Researcher: The target is an AfsR/SARP family transcriptional regulator from Actinomycetes.

Target sequence: MRFGVLGPLGVWTAEGEPVAVPEAKVRALLAVLLAHDGPVPTDRLVDDLWGAEPPGNPTNTVQTKVSQLRRAIGRELVTRGPAGYALAADADAVDAHRFRRLVAQARATG

Starting minibinder: MSKKKLIEIILTLQTPFFPNKEEVIQKDLETKSKEELEKILEDRLILVMENGSKYFENPGVYDKIREEVREFYQEFIDEKYR

Predicted starting complex, target first:
């Protein structure tokens, strides 16, 4: 599974076939998880997804969006721990993380 | 920057737009001169900096990614036109 945030938000199989994440708020959740390196606390997810206008039951709404994301990309790719939710993708599978690595390599050699 | 590194960075920036064409794009980039690759990279960095917010539901979250791209773009331009 590969993820892109350096262009349109996207999810692809290793073969390059698109994987749909059909709901806008579920796509926004994925984007937050992709932008962070490591677990994101639930209260941070609420702030990132809704800002000053949270839903009436934010924790349950996040759980629902996480369940929808897990159905779209696979249960094993979205983990939950004491520090919050995380995307369990290889760093090279996320284009922004790969870009950071390649830039760091270029700075070191040049 | 080496030609190989230029190609790797360009591919990383292009793959989100053409994820099933990575091998074809790589082979095309391999035919280009280093000067041509530098221009392509410059153009791709500008596109990411200018157009990213229209593709995302959470523009503020993506601003951090765009700032990292902008910082590299500035370093790249400073070295190229030094």
């Amino acid at each position: 599974m590969r993820f892109g945030v350096l262009g349109p938000l996207g999810v692809w199989t290793a073969e390059g076939e698109p994987v749909a994440v059909p709901e806008a708020k579920v796509r926004a959740l994925l984007a937050v998880l992709l932008a962070h390196d490591g677990p994101v606390p639930t209260d941070r997810l609420v702030d990132d997804l809704w800002g000053a206008e949270p839903p009436g039951n934010p924790t349950n709404t996040v759980q629902t969006k996480v369940s929808q994301l897990r159905r779209a990309i696979g249960r094993e790719l979205v983990t939950r721990g004491p520090a919050g939710y995380a995307l369990a993708a290889d760093a090279d599978a996320v284009d922004a993380h790969r870009f950071r690595r390649l830039v760091a390599q270029a700075r070191a050699t040049g | 920057m080496s030609k190989k590194k230029l190609i790797e960075i360009i591919l990383t920036l292009q793959t989100p737009f053409f994820p099933n064409k990575e091998e074809v794009i790589q082979k095309d980039l391999e035919t280009k001169s280093k000067e041509e690759l530098e221009k392509i990279l410059e153009d791709r960095l500008i596109l990411v900096m200018e157009n990213g917010s229209k593709y995302f539901e959470n523009p503020g979250v993506y601003d951090k990614i765009r700032e990292e791209v902008r910082e590299f773009y500035q370093e790249f331009i400073d070295e190229k036109y030094r």

Modeller: Every statement about binding here comes from a prediction, and the structures too are computed rather than measured.

Researcher: The first trial makes K5L, K54E and N58V in the binder. K5 in helix 1 hydrogen-bonds to target Q105. In a loop, K54 has no steady contact, and N58 hydrogen-bonds to the backbone of target D48. What happens?

Modeller: Predicted binding is stronger, so this becomes the running best. L5 packs against target L102, Q105 and A106, and V58 against A28, V32 and D48, while E54 stays free. Trading two hydrogen bonds for broader nonpolar contact probably helps.

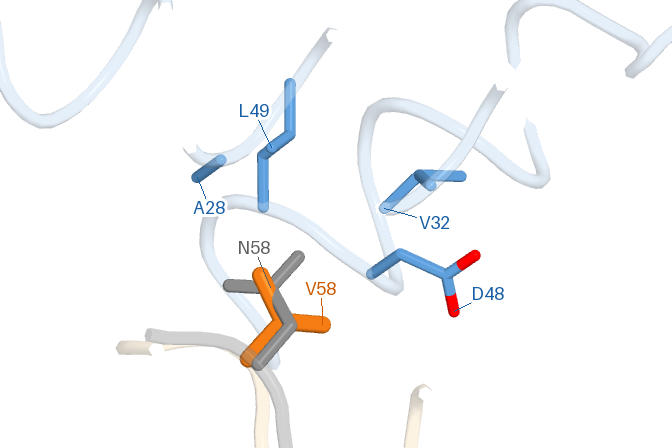
N58V beside target A28, V32, D48 and L49, with the old side chain gray, the new one orange and target residues blue. Dashes in these pictures mark polar contacts in a single prediction; only those that persist from model to model count as bonds in the text.

Researcher: What about L5Y, F17R and E22M? Besides replacing that leucine, they change F17 in helix 1, which lies on target G7 and P8, and E22 in helix 2, which forms a salt bridge with target R2.

Modeller: The design ranks lower. Y5 keeps the leucine's partners and adds target T109, but R17 and M22 hold no steady contact. Those losses may outweigh the gain.

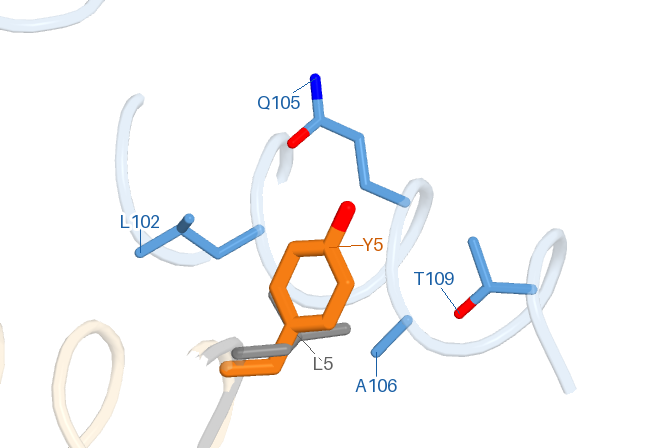
L5Y with target L102, Q105, A106 and T109.

Researcher: Next are I9G, T15Y and V61F. In helix 1, I9 rests on target F99 and L102, and T15 grazes R2. V61 in helix 4 meets target V32.

Modeller: Computed binding goes down. Y15 reaches target R2 and W12, and F61 shifts to V5, A31 and A35, but G9 only brushes L102. Glycine removes hydrophobic packing and may also loosen the helix.

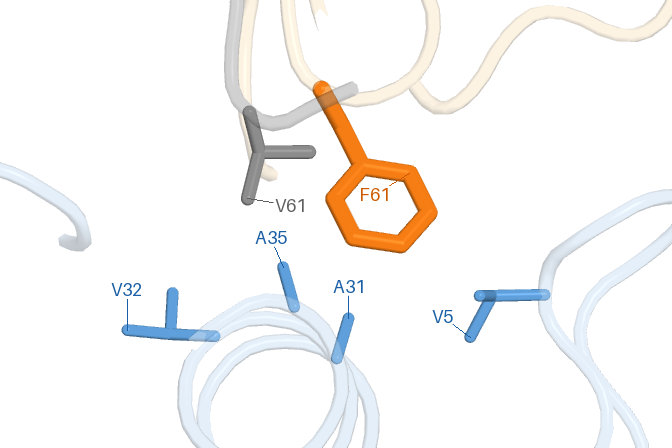
V61F with target V5, A31, V32 and A35.

Researcher: And L5N, I9S and Y62F? L5 and I9 share target L102, while Y62 in helix 4 touches target V5 and A31.

Modeller: These mutations are expected to reduce affinity. F62 adds target A35, but N5 and S9 scarcely reach the target. Small polar side chains seem poorly suited to the nonpolar patch around L102.

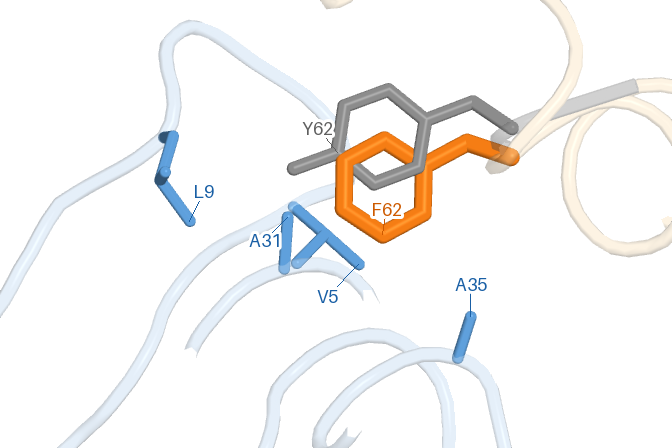
Y62F with target V5, L9, A31 and A35.

Researcher: How do E8F, Y62E and I65F fare? E8 in helix 1 contacts target L102. In helix 4, Y62 sits on target V5 and A31, and I65 on A96.

Modeller: Predicted binding is weaker. F8 keeps target L102 and F65 adds V5 and A35, but E62 loses contact. A carboxylate is probably a poor substitute for a ring on that hydrophobic surface.

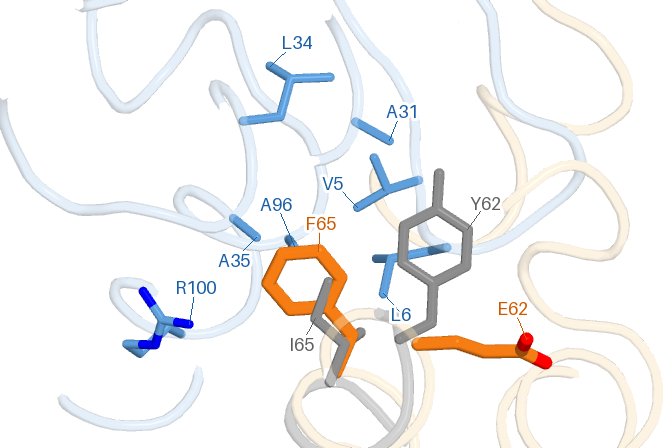
I65F and Y62E with target V5, L6, A31, L34, A35, A96 and R100.

Researcher: Consider P16F, V48I and E75D. P16 in helix 1 touches target L6 and D95, V48 in helix 3 also meets L6, and E75 in helix 4 pairs with target R107.

Modeller: This ranks below the running best. F16 spreads over target R2, A93, V94, D95 and R98, and D75 retains the salt bridge. However, F16 leaves target L6 and I48 hardly reaches it, while binder V58, Y62 and I65 each lose a contact. The bulky ring may shift the whole binder.

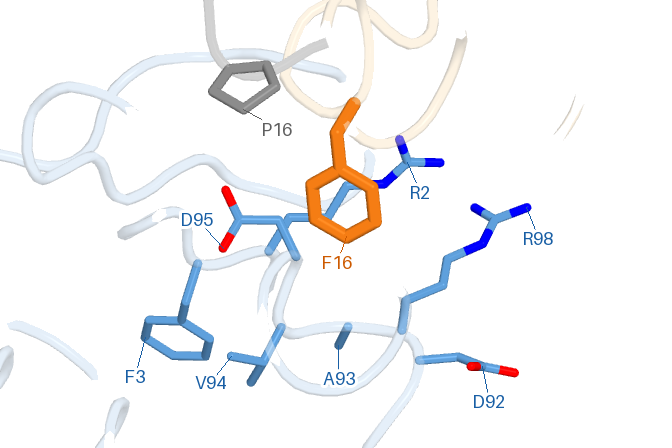
P16F near target R2, A93, V94, D95 and R98, with the old binder laid onto the new pose.

Researcher: What follows from E8S, E22R and V61L? The old residues contact target L102, R2 and V32, respectively.

Modeller: The result is expected to be a weaker binder. S8 still touches target L102, and L61 adds A31 and A35. R22 now sits near target R2 and R98, so repulsion in place of a salt bridge is a likely cause.

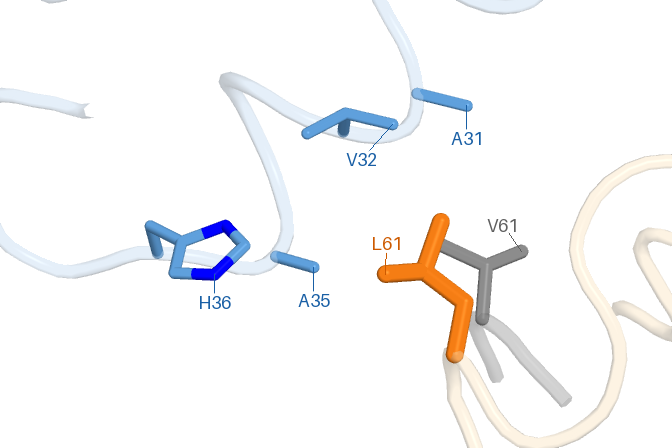
V61L with target A31, V32, A35 and H36.

Researcher: Then M1W, L13V and E22Y. The binder's N-terminal M1 touches target A106, L13 in helix 1 meets target F99, and E22 pairs with target R2.

Modeller: Computed binding drops sharply. W1 and V13 keep the same partners, but Y22 merely skims target R98. The lost salt bridge may contribute, as may valine's shorter reach and lower helix propensity.

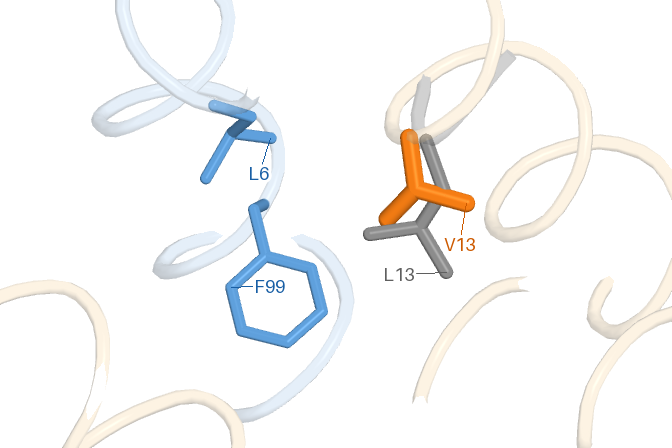
L13V with target L6 and F99.

Researcher: Suppose E22Y comes with L5V and L45I instead? L5 covers target L102, Q105 and A106, and L45 in helix 3 leans on target F99.

Modeller: That ranks far lower. Y22 hydrogen-bonds to target R98 in place of the R2 bridge, V5 makes only glancing contact, and I45 leaves F99. Several anchors appear to weaken together.

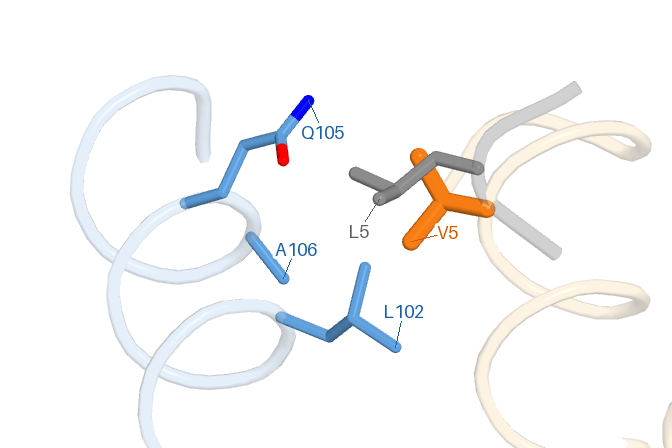
L5V with target L102, Q105 and A106.

Researcher: What of L5I, E8Q and P19M? L5 and E8 both touch target L102, and loop residue P19 rests on target W12.

Modeller: Predicted binding is about unchanged, and the running best stays. I5 keeps target Q105 and A106 but loses L102. Q8 adds a hydrogen bond to target R98, and M19 adds R2 and G16. Gains and losses may cancel.

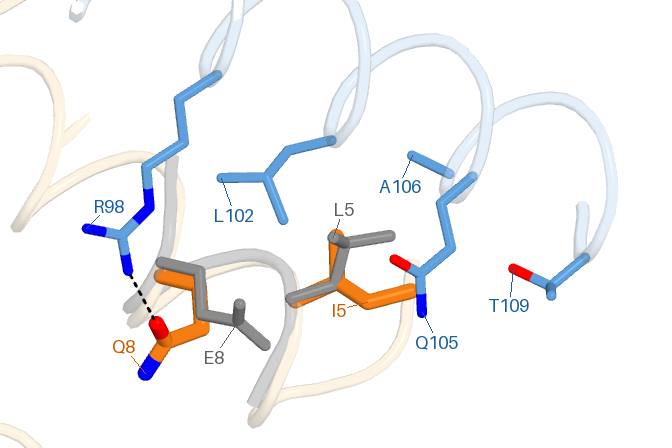
L5I and E8Q with target R98, L102, Q105, A106 and T109.

Researcher: Now I9K, Y62L and F72W. I9 contacts target F99 and L102, Y62 contacts V5 and A31, and F72 in helix 4 contacts F99 and V103.

Modeller: Affinity is expected to fall. K9 adds target V103 and W72 adds L6 and R100, but L62 disengages and binder V69 loses target F99. Placing lysine's charge among hydrophobic residues could cost, as could losing the tyrosine's packing.

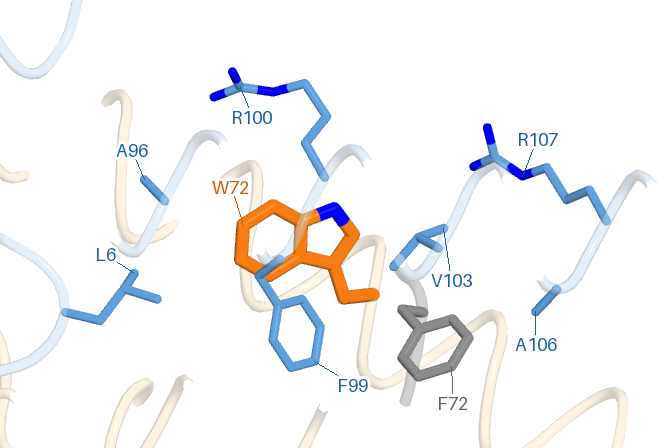
F72W with target L6, F99, R100, V103 and their neighbours.

Researcher: How about S53F, F56H and E57D, all in the loop before helix 4? In the running best, S53 and F56 have no steady contact, and E57 just brushes target A24.

Modeller: Computed binding goes up, and all three are carried forward. F53 packs against target L6. H56 touches target V5 and L9 and hydrogen-bonds to the V5 backbone, while D57 is free. Binder G52 also gains a backbone hydrogen bond with target G7. The loop seems to settle onto this stretch, though no single mutation can be credited.

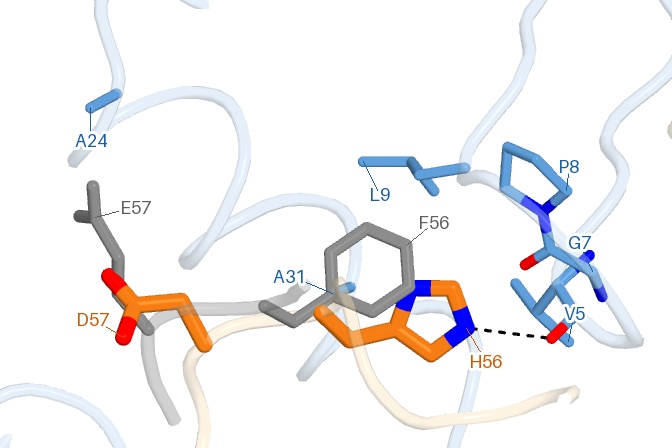
F56H and E57D with target V5, G7, P8, L9, A24 and A31.

Researcher: From there, what do P19Q, F53L and V61W do? P19 lies on target W12, F53 on L6, and V61 on V32 and D48.

Modeller: They lower the ranking. Q19 moves to target R2, L53 loses contact, and W61 moves to A31 and A35. Binder P16 also leaves target L6, so poorer coverage of that leucine is one plausible reason.

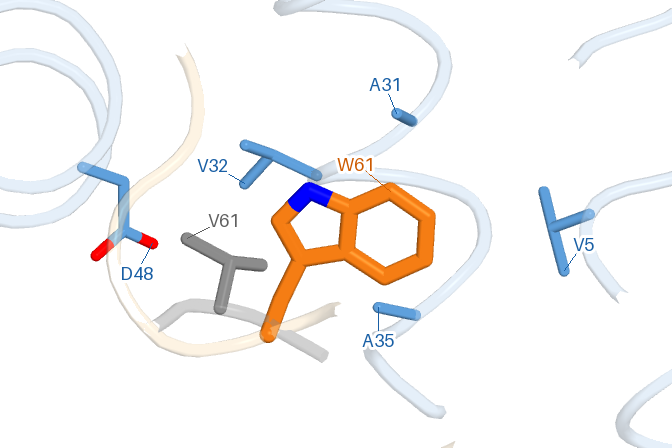
V61W with target V5, A31, V32, A35 and D48.

Researcher: And L5K, T12Y and F53I? L5 covers target L102, Q105 and A106, and F53 covers L6. T12 in helix 1 sits among target D95, R98 and F99, hydrogen-bonding to R98.

Modeller: Predicted binding is much weaker. I53 still meets target L6, but K5 has no steady contact. Y12 lies on target R98 and L102 without the hydrogen bond, perhaps because it is too large for threonine's niche.

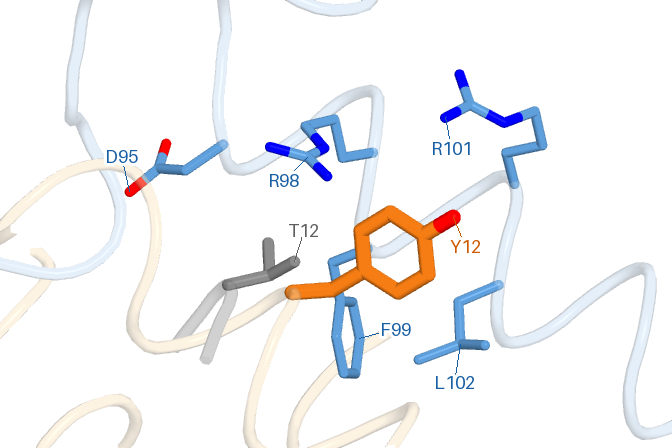
T12Y with target D95, R98, F99, R101 and L102.

Researcher: Next come P16A, K39E and R44M. P16 touches target G4, L6 and G7, while K39 and R44 in helix 3 have no steady contact.

Modeller: This set is expected to enhance affinity and joins the running best. A16 touches only target L6, and E39 and M44 remain off the interface, so their own contacts don't explain the gain. The binder may reseat: F53 and P19 gain backbone hydrogen bonds to target L6 and R2, although G52 loses its bond to G7.

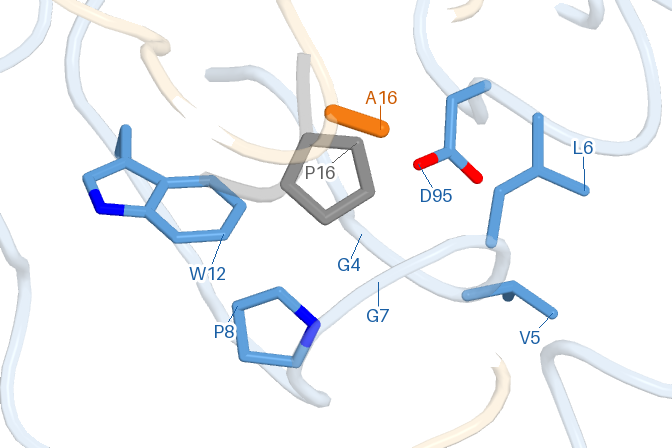
P16A with target G4, V5, L6, G7, P8, W12 and D95.

Researcher: What about L5K, T12A and F17Y? L5 still covers target L102, Q105 and A106, T12 sits among D95, R98 and F99, and F17 touches G7.

Modeller: This is expected to be a far weaker binder. Y17 adds target P8 and a hydrogen bond to the L6 backbone. K5 hydrogen-bonds to target Q105 but leaves L102, and A12 keeps only its packing with R98. Helix 1 probably loses much of its hold.

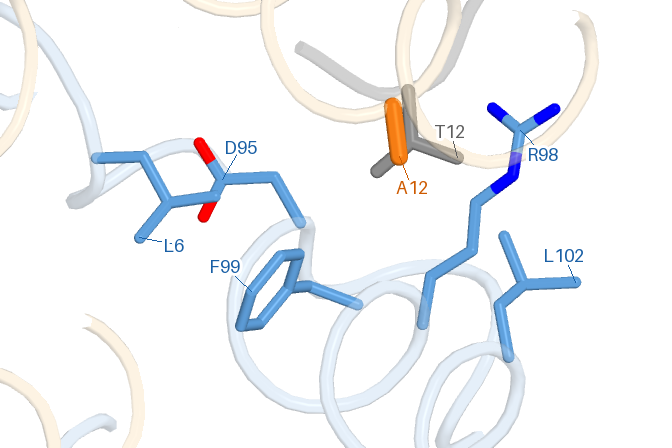
T12A with target L6, D95, R98, F99 and L102.

Researcher: Which design is best overall?

Modeller: The one carrying K5L, P16A, K39E, R44M, S53F, K54E, F56H, E57D and N58V. It ranks far above the start, and its interface is predicted with confidence.

Final sequence: MSKKLLIEIILTLQTAFFPNKEEVIQKDLETKSKEELEEILEDMLILVMENGFEYHDVPGVYDKIREEVREFYQEFIDEKYR

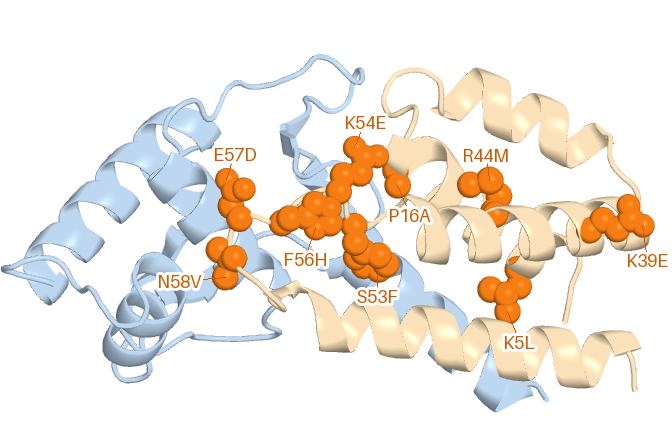
The final complex, with the target pale blue, the binder pale orange and side chains that differ from the start as orange spheres.

Researcher: So what does this target want from a binder?

Modeller: Mutations always came in threes, so each preference is an inference. Along the target helix bearing F99, L102 and A106, the predictions favor hydrophobic binder residues: leucine or perhaps isoleucine at 5, with I9, L13, L45 and F72. They also favor the small, hydrogen-bonding T12 beside target R98, and an acidic E22 facing target R2. Binder E8, E68 and E75 pair with further target arginines.

Around target V5 to L9 and A28 to A35, they favor aromatic residues at binder 53 and 62, compact ones at 16, 58 and 61, and a loop close enough for backbone hydrogen bonds.

The predictions argue against small polar or charged residues at binder 5 and 9, replacing T12 or E22, and enlarging V61. Extra contacts from a bigger side chain generally bring no predicted gain when existing anchors are lost.